# Substitutions in an antibody Fv against a Chitinophagaceae four-helix bundle protein

Target sequence: MFLKLNHQKLDVYDASQRLVFECYKLCKSLPPEERFGMISQVRRAALSIHLNISEGASRKSQTERKRYYEIARGSIVELDASLDVANSLNYIRKEDISDLGKAIIRCFQILSGLMR

Starting heavy and light chains, each numbered sequentially: VH: EVQLQQSGPELVQPGASVKISCKTSGYPYPLYRFHWVKQSHGKSLEWIGGIIRRNGETSYKQSFKDKATLTVDKSSSTAYMELNSLTSEDSAVYYCATIHFLYWGQGTLVTVSA VL: DILLTQSPAILSVSPGERVSFSCRASQSVSKNLHWFQQRINGSPRLLIEYASSSLSGIPSRFSGSGSGTDFTLTINSVESEDIADYYCQQTYSLPPTFGSGTKLEIK

A model of the two together, with the target as the first chain:
């Protein structure tokens, strides 16, 4: 229990890498007119998730780590909301992004556990 | 589609060093951690270590800490593993993998001849 | 290091049979257990991640189950293309470790 931080850090880092990959793959299927709209927002949210996890993982202080992880988790919520809009606009179907959905859920669960 | 292209097979003498490359294509950005895995004769898979592309931070399995050196070229999306002081025990296929082991290179056969 | 014990070492079955692969961890790995297929002369291929999550493009005949220390990969109707070695992997703690593998043979 007390030494699990290192393996949790590795798991969340790699899970967030997978999430970012799925987001960039999704953006290739969005229409070109969204280049400066939804594509930009999805990519920014994805990078925010990974970069804040990476920054948190480098901190010595538990309090500082949790602060960065909270920012990352908020960006996951923002990402999920953006996908709701993309689905409503018929840019995507939920079944075609199931790998992304699993990555979102996994990353959110891991972060929530690390912040308890 | 994402591909990891590894350098070709190596036939080397004991005591030499070898440097294996792993270049990504079809995944524009970001790739942050590369993993390296050894597969010895007899089908065992063994994690050697990993390197974070963005900052060069490495982690190694203890048994490989003095055997392997992981580096990255940030500009070319290429990861490298150098194996030093080779012995017959180092003869194996070496794989790189990324994106939480989703994508694997084709493997690089290293043969250390007497 | 967390030891993953796969049993049996070899499975010989006829086409169409259901087959199960066992992986036991030396300590709990929660659901951080993944399954790979490796055909002869091929690279490992991720089939199931986080115990039970299938990747897109993986045939539906493959499924995974388990949590903690006991995990199972199942092929509900084996096909000839399933001839391969199968490995479990944990990513719960450093270093990530693999099981010794189970070879699937078709009679």
């Amino acid at each position: 229990m007390f030494l699990k931080l290192n393996h949790q850090k590795l798991d969340v880092y790699d899970a967030s890498q997978r999430l970012v990959f799925e987001c960039y793959k999704l953006c290739k299927s969005l229409p070109p007119e969204e280049r400066f709209g939804m594509i930009s927002q999805v990519r920014r949210a994805a990078l925010s998730i990974h970069l804040n996890i990476s920054e948190g993982a480098s901190r010595k202080s538990q309090t500082e780590r949790k602060r960065y992880y909270e920012i990352a988790r908020g960006s996951i919520v923002e990402l999920d909301a953006s996908l709701d809009v993309a689905n409503s606009l018929n840019y995507i179907r939920k079944e075609d992004i199931s790998d992304l959905g699993k990555a979102i859920i996994r990353c959110f669960q891991i972060l929530s556990g690390l912040m308890r | 589609e994402v591909q990891l292209q590894q350098s070709g097979p190596e036939l080397v003498q004991p005591g030499a060093s070898v440097k294996i490359s792993c270049k990504t294509s079809g995944y524009p950005y970001p790739l942050y951690r590369f993993h390296w895995v050894k597969q010895s004769h007899g089908k065992s898979l063994e994690w050697i270590g990993g390197i974070i592309r963005r900052n060069g931070e490495t982690s190694y399995k203890q048994s490989f800490k003095d055997k392997a050196t992981l580096t990255v070229d940030k500009s070319s999306s290429t990861a490298y593993m150098e194996l030093n002081s080779l012995t017959s025990e180092d003869s194996a296929v070496y794989y790189c993998a990324t994106i939480h082991f989703l994508y694997w290179g084709q493997g690089t056969l290293v043969t250390v001849s007497a | 290091d967390i030891l993953l014990t796969q049993s049996p070492a070899i499975l010989s079955v006829s086409p169409g049979e259901r087959v199960s692969f066992s992986c036991r961890a030396s300590q709990s790995v929660s659901k951080n257990l993944h399954w790979f297929q490796q055909r002869i002369n091929g690279s490992p291929r991720l089939l199931i991640e986080y115990a039970s999550s299938s990747l897109s493009g993986i045939p539906s005949r493959f499924s995974g189950s388990g949590s903690g220390t006991d995990f199972t990969l199942t092929i509900n109707s084996v096909e000839s293309e399933d001839i391969a070695d199968y490995y479990c992997q944990q990513t719960y703690s450093l270093p990530p470790t693999f099981g010794s593998g189970t070879k699937l043979e078709i009679k």

All structures were computer models, and effects on binding were predicted from them rather than measured.

## Round 1: heavy Tyr29 to Ala

Introducing heavy Tyr29 to Ala left predicted affinity about unchanged. The CDR-H1 tyrosine had rested against target Leu47, while alanine found no lasting contact. New contacts from heavy Tyr27, Tyr32 and Arg33 may have compensated. The starting design remained the baseline.

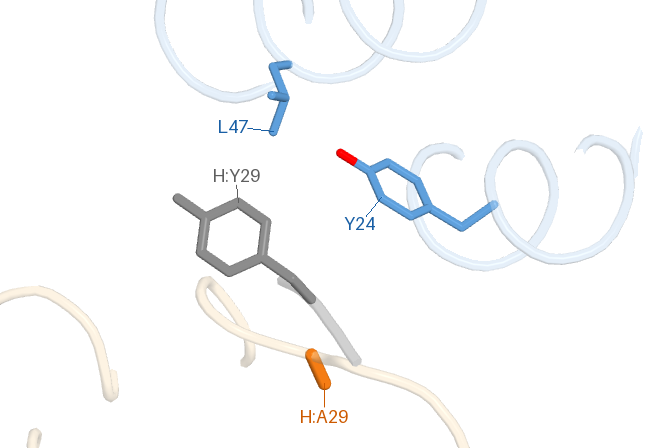
Heavy Tyr29 to Ala near target Tyr24 and Leu47, with the old side chain gray, the new one orange and target residues blue. Only one of the repeated predictions is pictured each time, with dashes for its possible hydrogen bonds; a bond that most other predictions lack is treated as absent in the text.

## Round 2: heavy Tyr32 to Leu, light Lys31 to Asp

Heavy Tyr32 to Leu with light Lys31 to Asp was a predicted improvement and became the baseline. Leucine packed against target Gln17, which tyrosine had only grazed. In CDR-L1, lysine had made no consistent contact, whereas aspartate formed a salt bridge with target Arg106. Either substitution could have contributed.

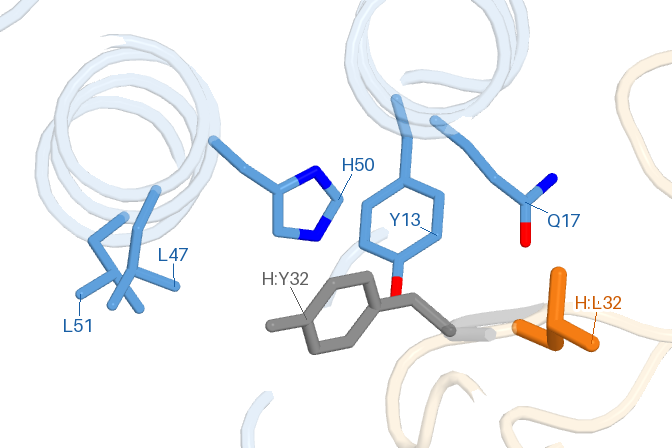
Heavy Tyr32 to Leu among target Tyr13, Gln17, Leu47, His50 and Leu51.

## Round 3: heavy Tyr29 to Phe

With heavy Tyr29 changed to Phe, the binder was expected to bind about equally well, so the baseline stayed. Both rings lay against target Val20, suggesting that the hydroxyl added little here.

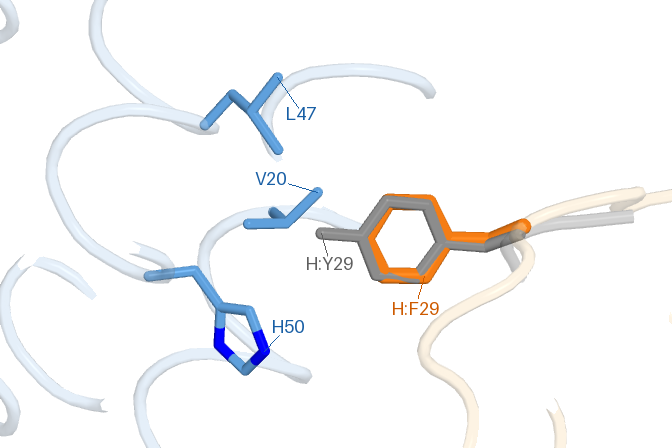
Heavy Tyr29 to Phe near target Val20, Leu47 and His50.

## Round 4: heavy Asn55 to Glu

The heavy Asn55 to Glu variant's predicted affinity stayed roughly level, and it was not kept. This CDR-H2 position lay at the margin: asparagine had no regular partner, and the longer glutamate only brushed target Ser54.

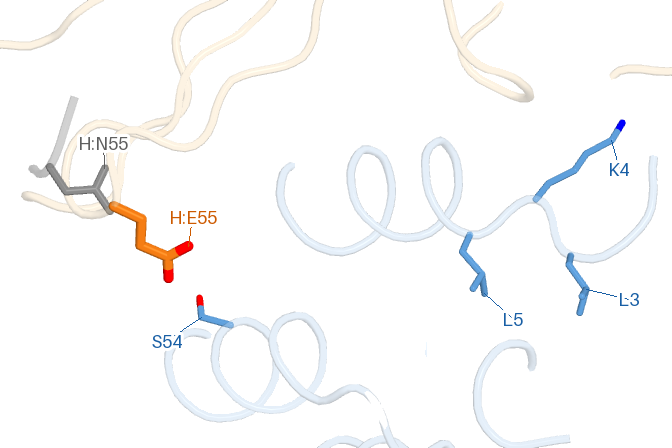
Heavy Asn55 to Glu near target Leu3, Lys4, Leu5 and Ser54.

## Round 5: light Asn32 to Tyr

Light Asn32 to Tyr was expected to strengthen the complex and joined the baseline. Asparagine had scarcely reached target Asp11 and Arg106, but the larger ring packed against target Gln8 and Asp11, plausibly filling spare room. Hydrogen bonds also appeared from heavy Tyr29 to target His50 and from heavy His100 to target Asp11.

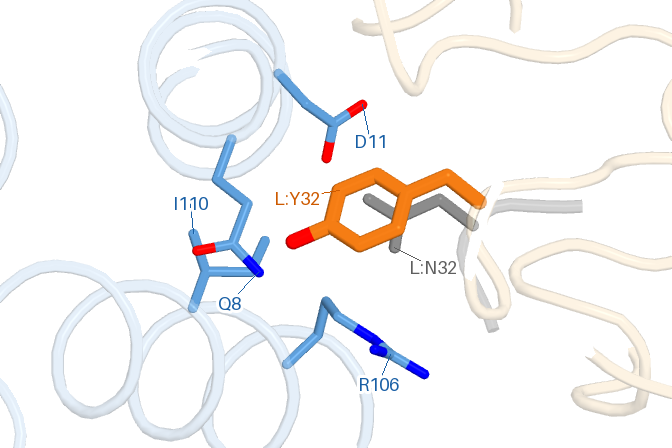
Light Asn32 to Tyr near target Gln8, Asp11, Arg106 and Ile110.

## Round 6: heavy Tyr27 to Ser, heavy Tyr103 to Arg

Introducing heavy Tyr27 to Ser and Tyr103 to Arg left predicted affinity much the same, and neither was kept. Serine gave up the packing against target Phe21 and Tyr24 and a hydrogen bond to the Phe21 backbone. Arginine only skimmed Phe21, where tyrosine had packed. Heavy Tyr29 shifted from target His50 onto Phe21, perhaps offsetting these losses.

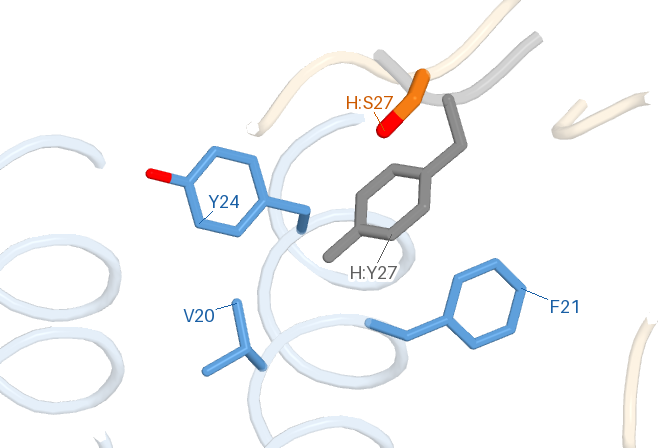
Heavy Tyr27 to Ser near target Val20, Phe21 and Tyr24.

## Round 7: heavy Arg33 to Glu

Heavy Arg33 to Glu was a large predicted regression and was discarded. This CDR-H1 arginine had packed against target Tyr13, formed a salt bridge with Asp14 and made a backbone hydrogen bond with Gln17. The variant could not be placed reliably on the target, possibly because glutamate put like charges together at Asp14.

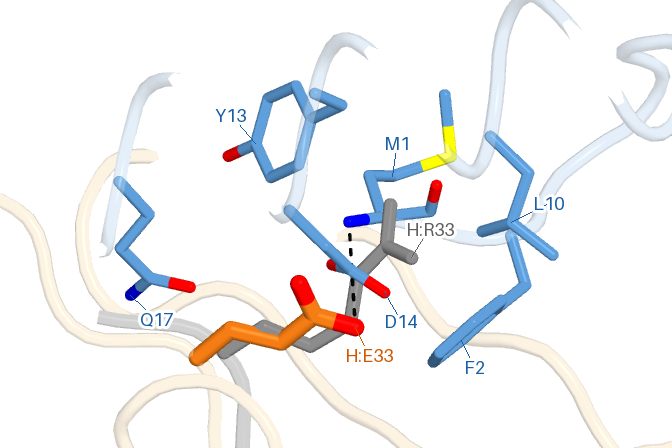
Heavy Arg33 to Glu with target Leu10, Tyr13, Asp14 and Gln17 among the surrounding residues.

## Round 8: light Ser54 to Thr

With light Ser54 changed to Thr, the binder was predicted to bind about as well, and serine stayed. Both residues made a backbone hydrogen bond with target Lys102 from CDR-L2, a contact apparently indifferent to the extra methyl group.

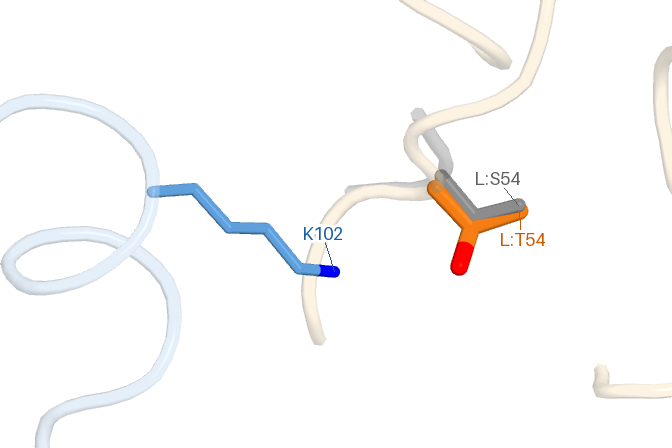
Light Ser54 to Thr beside target Lys102.

## Round 9: heavy Tyr29 to Leu, heavy Leu31 to Ile

Combining heavy Tyr29 to Leu with Leu31 to Ile held computed affinity near the baseline, which stood. Position 29 traded target Val20 and His50 for Tyr24. Isoleucine kept position 31's backbone hydrogen bond with target Tyr13 and its packing on His50, and added Gln17 and Val20. The gains and losses may have balanced.

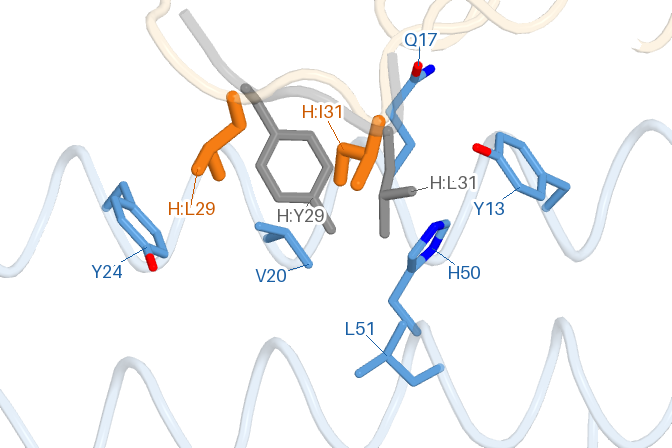
Heavy Tyr29 to Leu and Leu31 to Ile near target Tyr13, Gln17, Val20, Tyr24, His50 and Leu51.

## Round 10: heavy His35 to Asn

Heavy His35 to Asn was expected to weaken the complex and was dropped. The CDR-H1 histidine had hydrogen-bonded to target Asp14. Asparagine hardly made contact, probably being too short to preserve that bond.

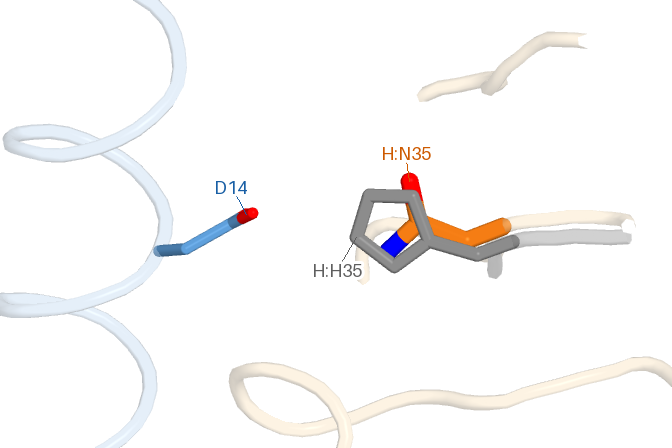
Heavy His35 to Asn beside target Asp14.

## Round 11: heavy Arg33 to Ile, light Thr91 to Arg

Introducing heavy Arg33 to Ile and light Thr91 to Arg decreased predicted affinity, so both were set aside. Isoleucine packed against target Tyr13, Asp14 and Gln17 and kept the backbone hydrogen bond, but could not form the salt bridge. In CDR-L3, arginine lost threonine's hydrogen bond to target Asp11 and only grazed His7. Heavy Tyr29 also left target His50. The cost could not be assigned to one substitution.

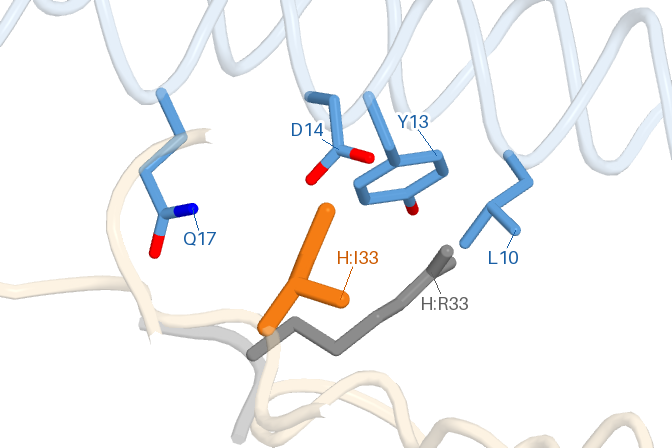
Heavy Arg33 to Ile near target Leu10, Tyr13, Asp14 and Gln17.

## Round 12: heavy Tyr29 to Phe, heavy Leu31 to Val

Heavy Tyr29 to Phe with Leu31 to Val was a predicted step down, and the baseline held. Phenylalanine lost target Val20 and His50 and only brushed Tyr24. Valine still packed against His50 but lacked the backbone hydrogen bond with target Tyr13. Phenylalanine alone had been tolerated, which cast suspicion on valine or the pairing, although that test used an earlier baseline.

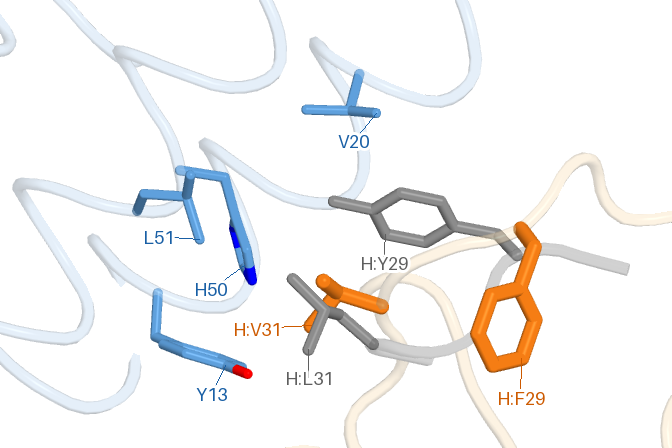
Heavy Tyr29 to Phe and Leu31 to Val near target Tyr13, Val20, His50 and Leu51.

## Round 13: light Leu94 to Met

With light Leu94 changed to Met, binding was expected to be about as strong, and leucine stayed. Both side chains packed from CDR-L3 against target Leu10, which seemed to accept either hydrophobic shape.

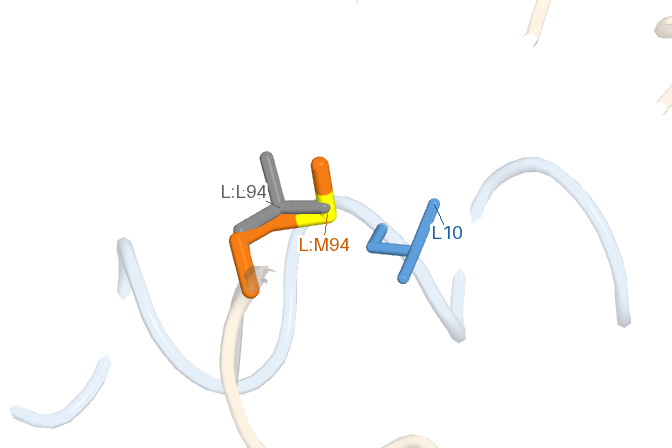
Light Leu94 to Met beside target Leu10.

## Round 14: light Tyr50 to Met

The light Tyr50 to Met variant's predicted affinity sank far below the baseline, and it was discarded. The CDR-L2 tyrosine had hydrogen-bonded to target Asp11 while packing against Asp11 and Arg106. Methionine yielded no trustworthy model of the complex, suggesting that the ring, its hydroxyl or both helped anchor the binder.

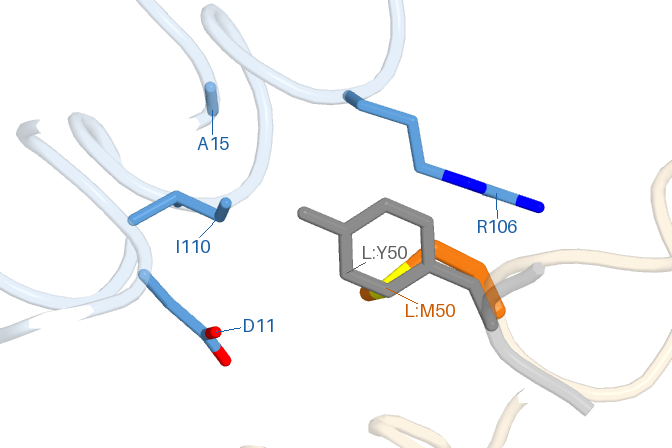
Light Tyr50 to Met near target Asp11, Ala15, Arg106 and Ile110.

## Round 15: light Asp31 to Asn

Light Asp31 to Asn was expected to weaken the complex, so aspartate stayed. The neutral amide, though similar in size, lost the salt bridge with target Arg106 and found no other steady partner. This pointed to the negative charge as a contributor in round 2.

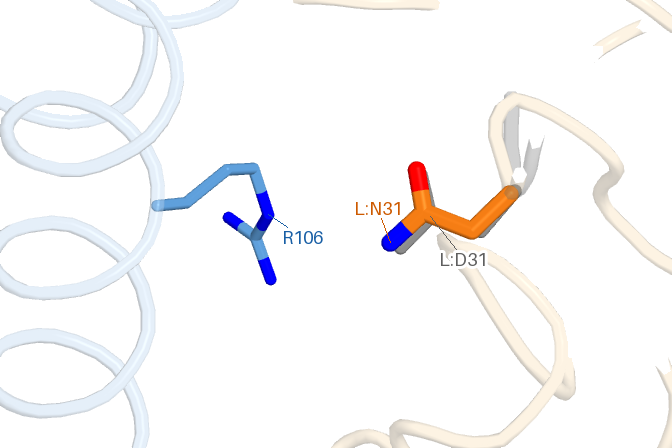
Light Asp31 to Asn beside target Arg106.

## Round 16: heavy Ile99 to Val, heavy Tyr103 to Ser

Introducing heavy Ile99 to Val and Tyr103 to Ser made little difference to predicted affinity, and neither was carried forward. In CDR-H3, valine preserved the packing against target Arg18 and Phe21, while serine lost touch with Phe21. As in round 6, the ring at 103 seemed dispensable, perhaps because other residues also covered Phe21.

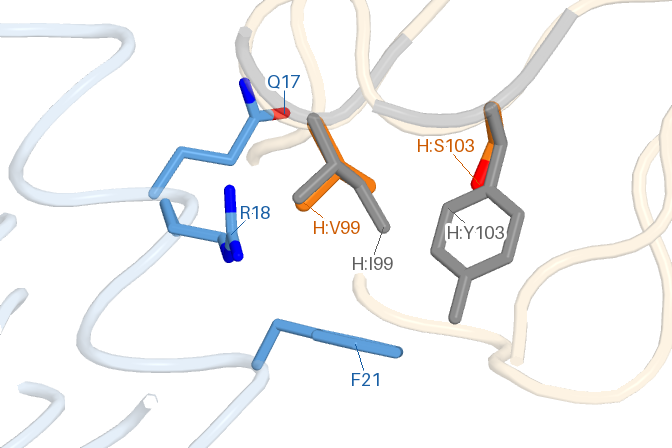
Heavy Ile99 to Val and Tyr103 to Ser near target Gln17, Arg18 and Phe21.

## Round 17: heavy Tyr27 to Leu

Heavy Tyr27 to Leu was a predicted regression and was dropped. Leucine still packed against target Phe21 but lost the hydrogen bond to its backbone and the contact with Tyr24. Those losses alone did not explain the result, since serine lost more in round 6 without a net penalty. There, however, a second substitution was present and heavy Tyr29 had moved.

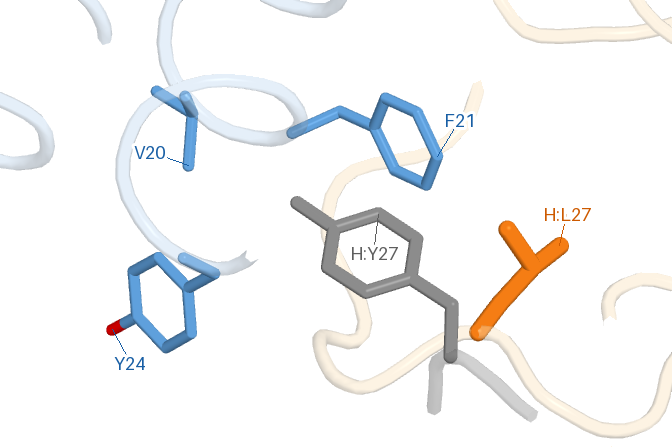
Heavy Tyr27 to Leu near target Val20, Phe21 and Tyr24.

## Round 18: heavy His100 to Gln

With heavy His100 changed to Gln, the binder was predicted to bind better, and this became the baseline. The CDR-H3 histidine had hydrogen-bonded to target Asp11 and packed against Asp14. Glutamine kept the Asp14 contact and both packed against and hydrogen-bonded to target Arg18. Engaging Arg18 with a flexible amide apparently outweighed losing the bonds to Asp11 from this position and from light Thr91.

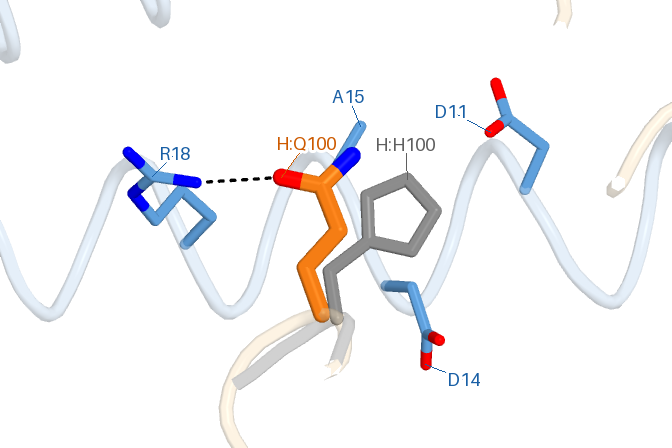
Heavy His100 to Gln near target Asp11, Asp14, Ala15 and Arg18.

## The final design and what the target wants

The best design carried heavy Tyr32 to Leu and His100 to Gln, with light Lys31 to Asp and Asn32 to Tyr. It was predicted to bind far better than the start, although its modelled interface was only moderately certain.

Final sequences: VH: EVQLQQSGPELVQPGASVKISCKTSGYPYPLLRFHWVKQSHGKSLEWIGGIIRRNGETSYKQSFKDKATLTVDKSSSTAYMELNSLTSEDSAVYYCATIQFLYWGQGTLVTVSA VL: DILLTQSPAILSVSPGERVSFSCRASQSVSDYLHWFQQRINGSPRLLIEYASSSLSGIPSRFSGSGSGTDFTLTINSVESEDIADYYCQQTYSLPPTFGSGTKLEIK

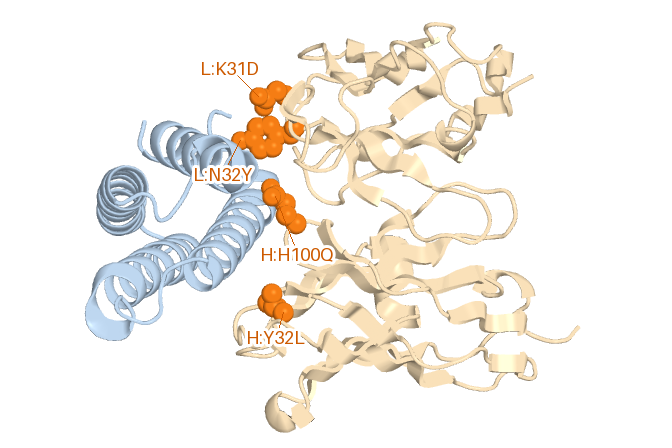
The final complex, with the target pale blue, the binder pale orange and side chains that differ from the start as orange spheres.

The predictions favored matching the target's charged helical surface. Target Arg106 suited an acid at light 31, and Asp11 suited tyrosines at light 32 and 50. Target Asp14 suited a hydrogen-bonding histidine at heavy 35, and Arg18 a glutamine at heavy 100, alongside an untested salt bridge from light Glu49. Arginine remained the preferred residue at heavy 33, packing against target Leu10 and Tyr13, though the final model lacked its salt bridge to Asp14.

Around these, the models favored hydrophobic packing against target Phe21 and Tyr24, including tyrosine at heavy 27. Leucine at heavy 32 met target Gln17 but was never tested alone. Heavy 29, 55, 99 and 103 and light 54 and 94 tolerated some change without predicted gain.

The predictions argued most strongly against an acid at heavy 33 and methionine at light 50. They also disfavored neutralizing light Asp31, shortening heavy His35 and placing leucine at heavy 27.